# Fitting a helical minibinder to the AP-2 sigma subunit

This site on AP-2 complex subunit sigma mixes greasy, partly aromatic side chains with charged neighbors. A binder has to shield the greasy surface from water without burying charges that have no partner. Here a 65-residue minibinder meets that problem with two helices. Every effect on binding described below is predicted by computation, as is every structure, and none is measured.

Target sequence: MIRFILIQNRAGKTRLAKWYMQFDDDEKQKLIEEVHAVVTVRDAKHTNFVEFRNFKIIYRRYAGLYFCICVDVTDNNLAYLEAIHNFVEVLNEYFHNVCELDLVFNFYKVYTVVDEMFLAGERSGLQTGHFSTRILILRSHDVVIDAECGLALSC

Starting binder sequence: GRLEELYRMWVAELQVIRNMLQEYRAALAAGEGSRAQTIRDIARLRQGIRNHERIIENIRRAMAQ

Here is the predicted structure of the unmutated complex.
Amino acid sequence: MIRFILIQNRAGKTRLAKWYMQFDDDEKQKLIEEVHAVVTVRDAKHTNFVEFRNFKIIYRRYAGLYFCICVDVTDNNLAYLEAIHNFVEVLNEYFHNVCELDLVFNFYKVYTVVDEMFLAGERSGLQTGHFSTRILILRSHDVVIDAECGLALSC
Amino acid sequence: GRLEELYRMWVAELQVIRNMLQEYRAALAAGEGSRAQTIRDIARLRQGIRNHERIIENIRRAMAQ
């Protein structure tokens, strides 16, 4: 089961945080700092997973960002490494070489992708290519905002 | 409700972008990194702030209906 997902830059600034367990704000900040400390000291020779409290962190570095998934110690390492890769590929489909600013400027779309790929703290069976095309169409016409907010497309 | 939640999310993200703008301005002043890329990123951050302000105002108007 996924406990949380973090995307952080090398300085430890959070660009995405998705929590699948209830943590108060103080605990969330502590977890963010601990994950940064644990993953940033590792180099290319280390495995892409590390024990973290009673869990583990599975992570990959893309474009100066650390994509981190906290899961149960019994979860499959390779399955979640593949999940991180697929997530980055969906983002690259949208942003054509995704960077830190793309995540920040398009945070709503990025969180929507996370929710569709990692439904209820589990990996989704949805195809990444089909899903990313649907999200892109919805975002480019502001349909998601209009459907939820009652806003006209011309806004 | 859902509109109020959406409003809070966009306001919080606007503050993230404002903080990033200050970080990039400080890096430019300190001569850190690529000057040309930092200037381009500052322009993107300023436009991002304007875009987020527009979206937040649209949400606020929807909440008033």

At the start, the binder's first helix lays Leu6, Met9, Trp10, Glu13, Ile17 and Met20 across a target patch that includes Leu101, Val104, Phe105, Phe107 and Tyr108. Its second helix adds Asp41, Arg44, Leu45 and His52. Each candidate mutates the best design so far and is compared with it.

## 1. R2N + R44I

With R2N + R44I, predicted affinity falls. In the starting binder, Arg2 in a loop forms a salt bridge with target Glu148, while Arg44 on the second helix pairs with target Asp102 and rests against Leu101 and Phe105. The candidate cannot be placed reliably on the target. Losing either charge pair could be responsible, and the starting design stays.

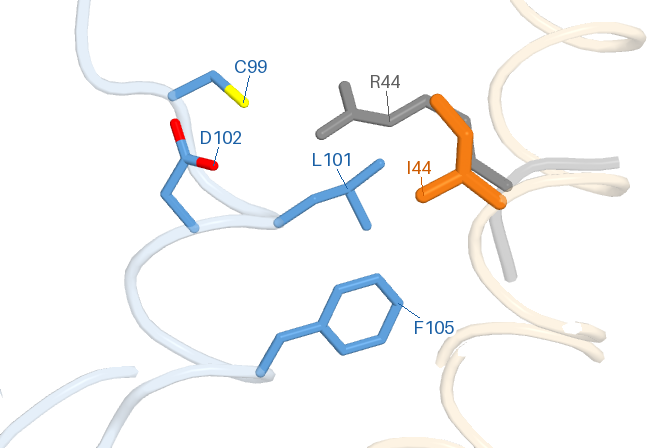
R44I beside target Cys99, Leu101, Asp102 and Phe105, with the old side chain gray, the new one orange and the target's residues blue. Dashes in these pictures mark polar contacts in a single prediction; the discussion ignores those that don't recur across predictions.

## 2. R2N + H52F

Predicted affinity rises sharply with R2N + H52F. The binder shifts, and its Asn2 keeps no lasting contact. On the second helix, His52 touched target Phe105, whereas Phe52 reaches both Phe105 and Phe107. A nonpolar ring plausibly suits these aromatic neighbors better than histidine does, although neither mutation is tested alone. Both are carried forward.

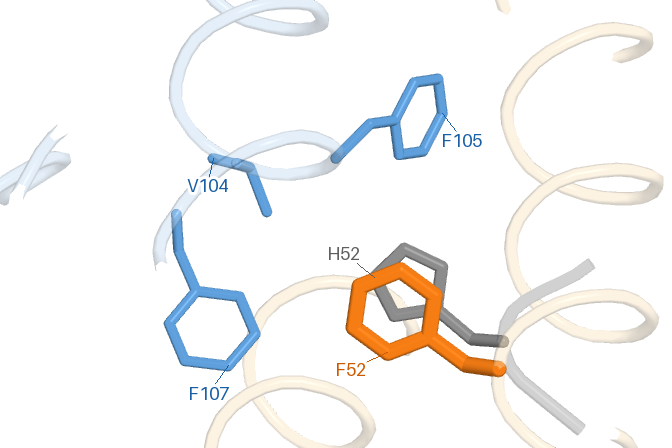
H52F with target Val104, Phe105 and Phe107.

## 3. E23A + F52L

E23A + F52L makes predicted affinity fall steeply. Alanine removes the first-helix glutamate that lay against target Lys13 and paired with Arg15. Leucine removes the ring that met target Phe105 and Phe107. No dependable binding arrangement emerges, and either loss could contribute.

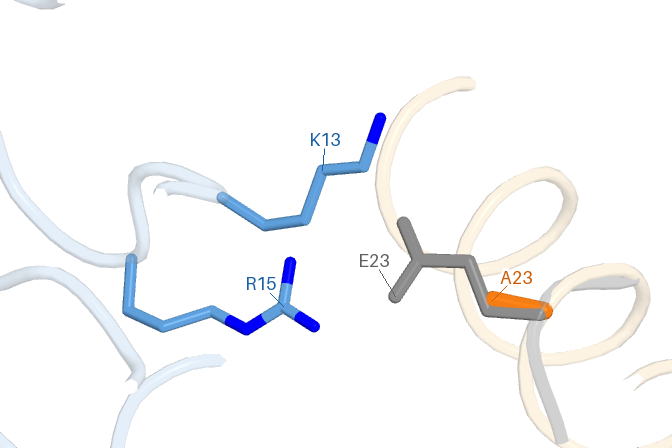
E23A near target Lys13 and Arg15, with the candidate laid onto the earlier design's pose.

## 4. V16M

V16M leaves predicted affinity about the same. Binder Val16, on the first helix, touches target Val104. The longer methionine also reaches target Arg15 as the binder shifts, but an added contact need not bring a net gain. Valine stays.

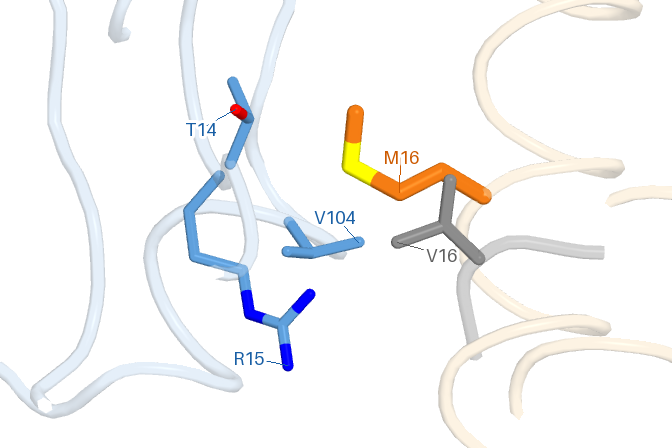
V16M with target Thr14, Arg15 and Val104.

## 5. I55W

Predicted affinity holds steady with I55W. On the binder's second helix, Ile55 only grazes target Ala152, while tryptophan settles against target Leu151 in a shifted pose. Extra bulk against this target loop seems to offer little, and the mutation is not kept.

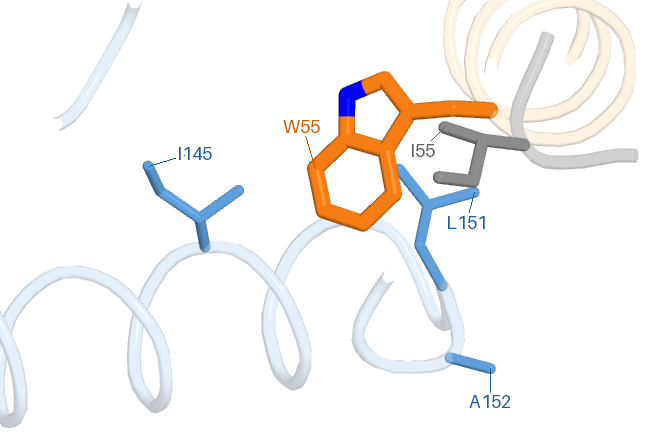
I55W with target Ile145, Leu151 and Ala152.

## 6. F52I

F52I brings a large fall in predicted affinity. Binder Phe52 lay against target Phe105 and Phe107, and with isoleucine the complex becomes uncertain. This single mutation shows that being hydrophobic is not enough here. A branched side chain probably cannot reproduce the reach and flat face of the ring.

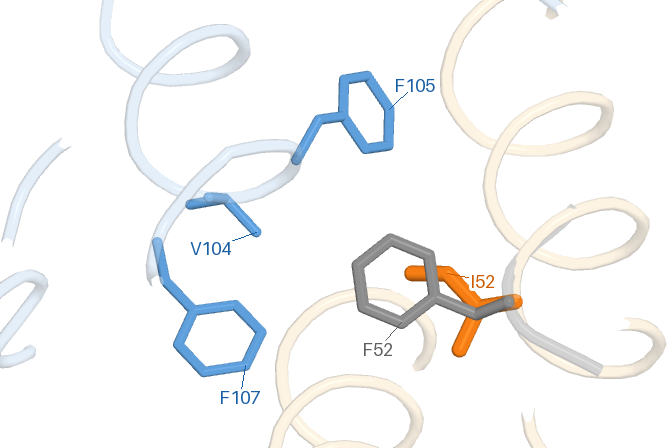
F52I with target Val104, Phe105 and Phe107.

## 7. I17S + F52M

With I17S + F52M, predicted affinity falls a long way. Ile17 on the binder's first helix covered target Val104 and Phe105, a job for which small, polar serine seems poorly suited. Methionine replaces the ring at binder position 52 with a flexible chain. The candidate has no trustworthy placement, and the two effects cannot be separated.

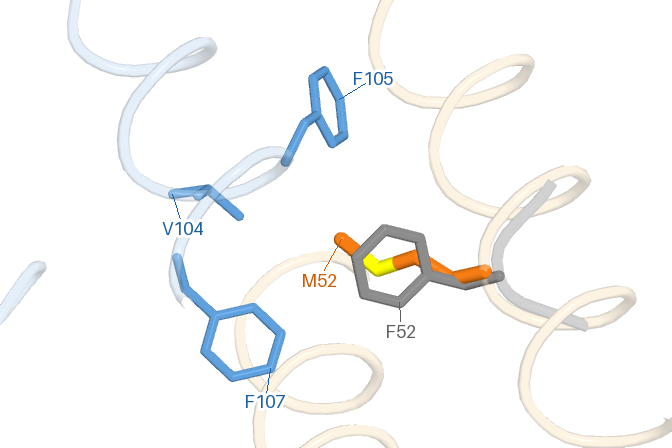
F52M with target Val104, Phe105 and Phe107.

## 8. M9S

After M9S, predicted affinity is essentially unchanged. Binder Met9, on the first helix, touches target Phe107 and Tyr108, while serine keeps only Phe107. The pose moves, and binder Glu13 also loses target Val104. These contacts appear dispensable, but with nothing gained, methionine stays.

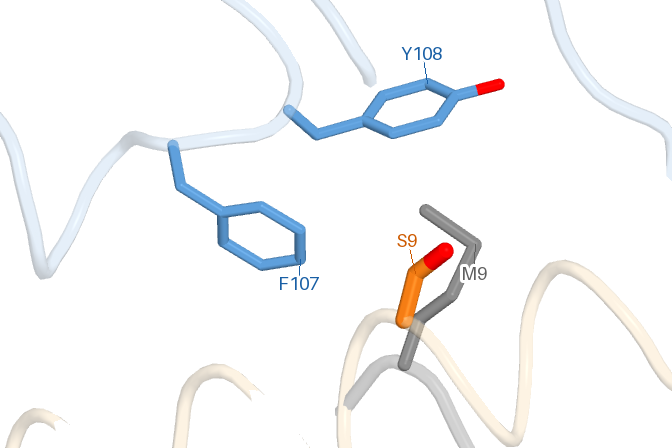
M9S with target Phe107 and Tyr108.

## 9. Q22E

Q22E makes little difference to predicted affinity. Although the binder moves, neither glutamine nor glutamate at this first-helix position holds a contact with the target. The new charge presumably remains in water, and it is not carried forward.

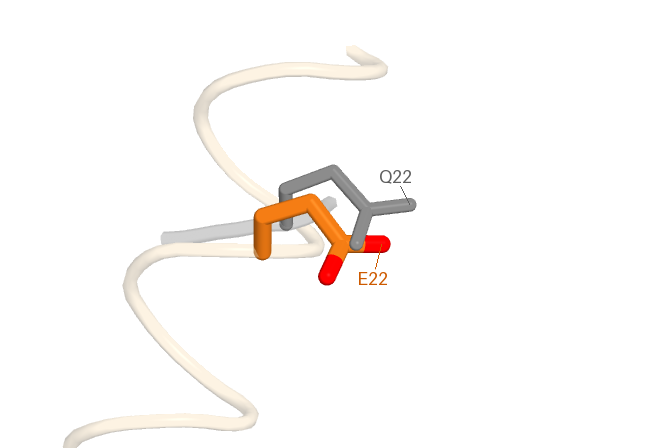
Q22E, with no target residue close enough to be drawn.

## 10. M20K + N58I

Predicted affinity falls sharply with M20K + N58I. Binder Met20, on the first helix, lay against target Arg15, Glu100 and Val104, whereas Asn58 on the binder's second helix had no stable partner. Lysine may put an unwelcome charge beside the target's arginine and valine, despite the nearby glutamate. The new contacts cannot be established, however, and N58I may share the blame.

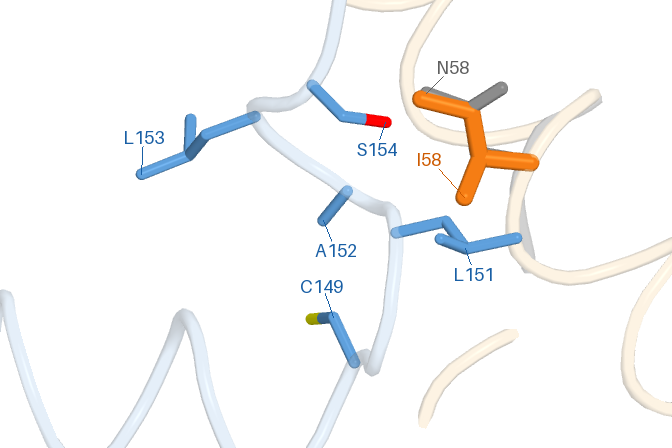
N58I near target Cys149, Leu151, Ala152, Leu153 and Ser154, with the candidate laid onto the earlier design's pose.

## 11. A62V

With A62V, predicted affinity stays level. The pose changes, but neither side chain engages the target from this spot near the end of the binder's second helix. The added nonpolar surface apparently has nothing to cover, and alanine is retained.

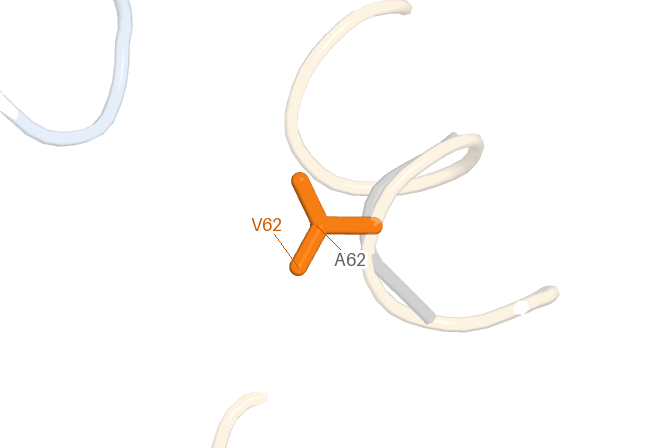
A62V, with the old binder laid onto the new pose and no target residue close enough to be drawn.

## 12. E13A

E13A leaves predicted affinity roughly where it was. Binder Glu13, on the first helix, touches target Val104 and Phe107, and alanine keeps only Phe107 as the binder shifts. Removing a charge from greasy surroundings may offset the lost contact. The mutation is not adopted.

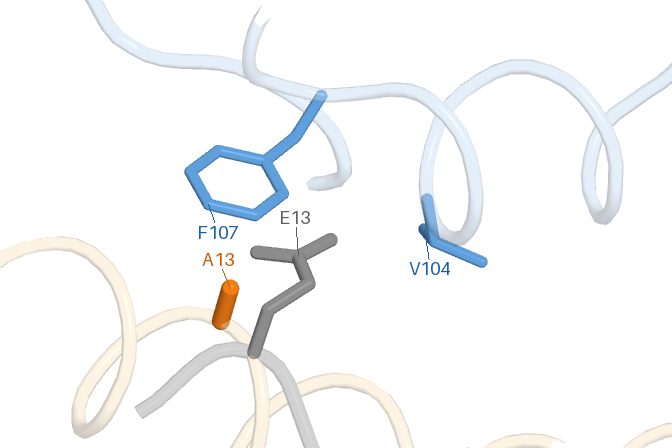
E13A with target Val104 and Phe107.

## 13. R44V + F52W

For R44V + F52W, the fall in predicted affinity is large. In a shifted pose, binder Val44 keeps target Phe105 but loses Leu101 and the salt bridge to Asp102. Binder Trp52 still meets target Phe105 and Phe107. The lost arginine contacts offer one explanation, but the larger ring may also fit less well.

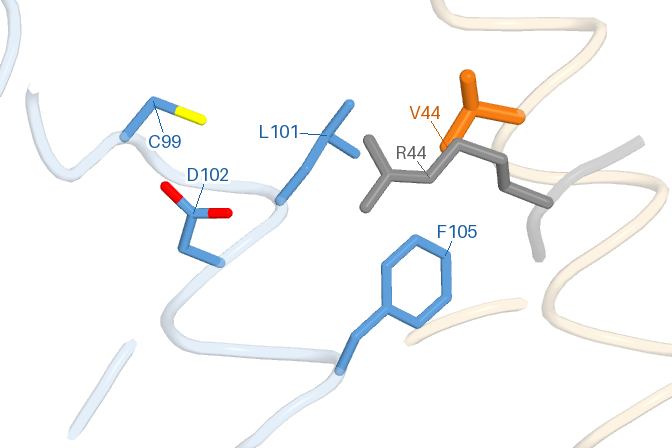
R44V with target Cys99, Leu101, Asp102 and Phe105.

## 14. E13Q

Predicted affinity rises with E13Q. Binder Glu13 rested against target Val104 and Phe107. As the pose adjusts, Gln13 keeps Phe107 and forms a hydrogen bond to the backbone of Val104. Glutamine's neutral amide can donate such a bond, which charged glutamate cannot. Since alanine also removed the charge without a gain, this bond is the likely benefit. The candidate becomes the best design so far.

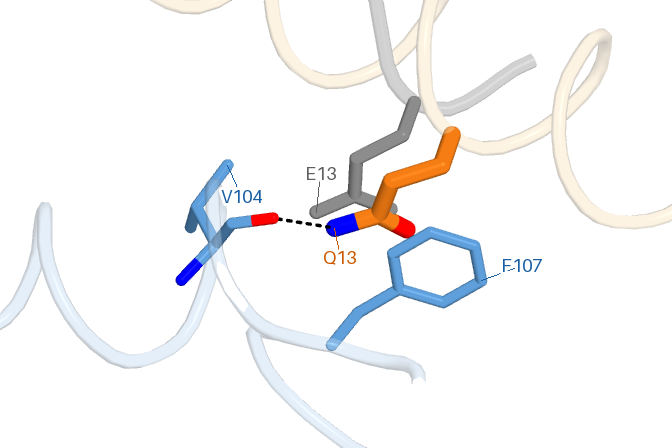
E13Q with target Val104 and Phe107.

## 15. Q13K + F52H

Under Q13K + F52H, predicted affinity falls steeply. Lysine puts a charge where the binder's amide bonded to target Val104, and histidine returns a more polar ring to the position facing target Phe105 and Phe107. Either could disrupt the interface, but the modelled complex is too uncertain to show how.

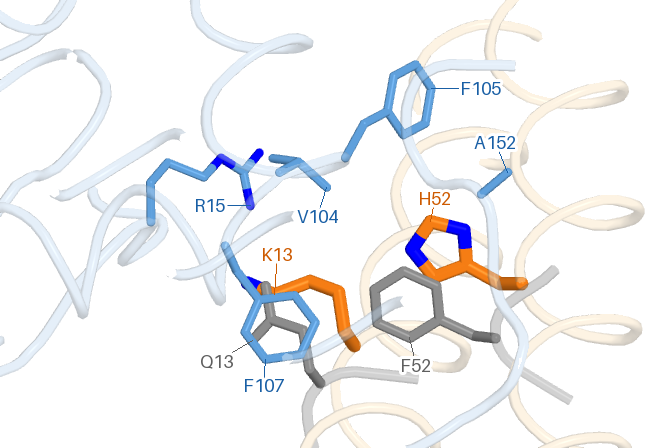
Q13K + F52H with target Arg15, Val104, Phe105, Phe107 and Ala152.

## 16. I17Y + F52I

I17Y + F52I produces a large fall in predicted affinity. Tyrosine may crowd target Val104 and Phe105, where binder Ile17 sat, though no reliable placement is available to check. F52I was already very damaging alone, so this candidate says little about tyrosine.

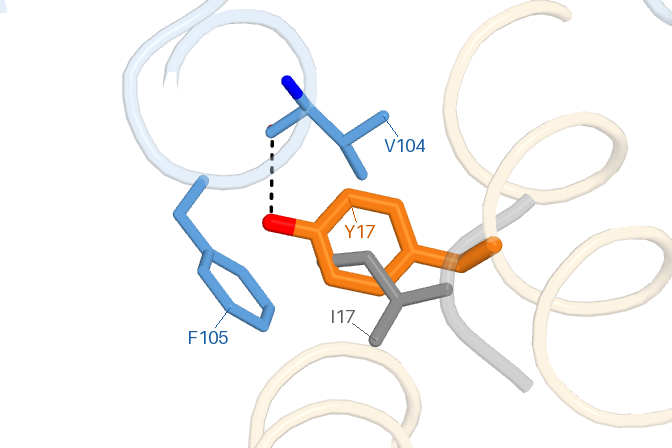
I17Y with target Val104 and Phe105.

## The final design

The best design overall is candidate 14, which carries R2N + E13Q + H52F. Its predicted affinity is far above that of the start, and its interface is modelled with confidence.

Final binder sequence: GNLEELYRMWVAQLQVIRNMLQEYRAALAAGEGSRAQTIRDIARLRQGIRNFERIIENIRRAMAQ

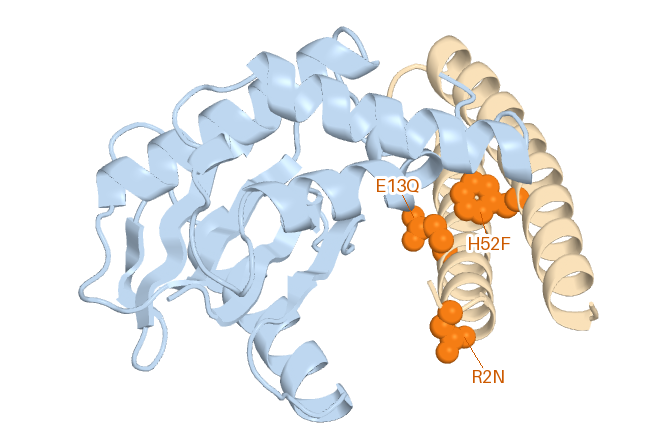
The whole final complex, with the target pale blue, the binder pale orange and the side chains that differ from the start as orange spheres.

## What this target wants from a binder

The predictions favor phenylalanine at binder position 52, against target Phe105 and Phe107. Every candidate that replaces it fares much worse, although only isoleucine is tested alone. At binder position 13 they favor glutamine, a neutral side chain that can hydrogen-bond to the backbone of target Val104.

Around these, the favored binder keeps nonpolar Ile17 and Met20 over target Val104, Glu23 paired with target Arg15, and Arg44 against target Leu101. Evidence for these positions comes from paired mutations, and in the final model Arg44 touches target Cys155 and no longer bridges to Asp102. Binder Leu6, Trp10, Asp41 and Leu45 also line the interface but are untested.

The predictions argue against trading away the ring at binder position 52 and, more tentatively, against serine at 17, lysine at 13 or 20, and short nonpolar residues at 23 or 44. The mutations tried at 9, 16, 22, 55 and 62 bring no clear predicted gain. What is favored is a well-matched ring on the target's aromatic patch, with a neutral hydrogen-bond donor beside it.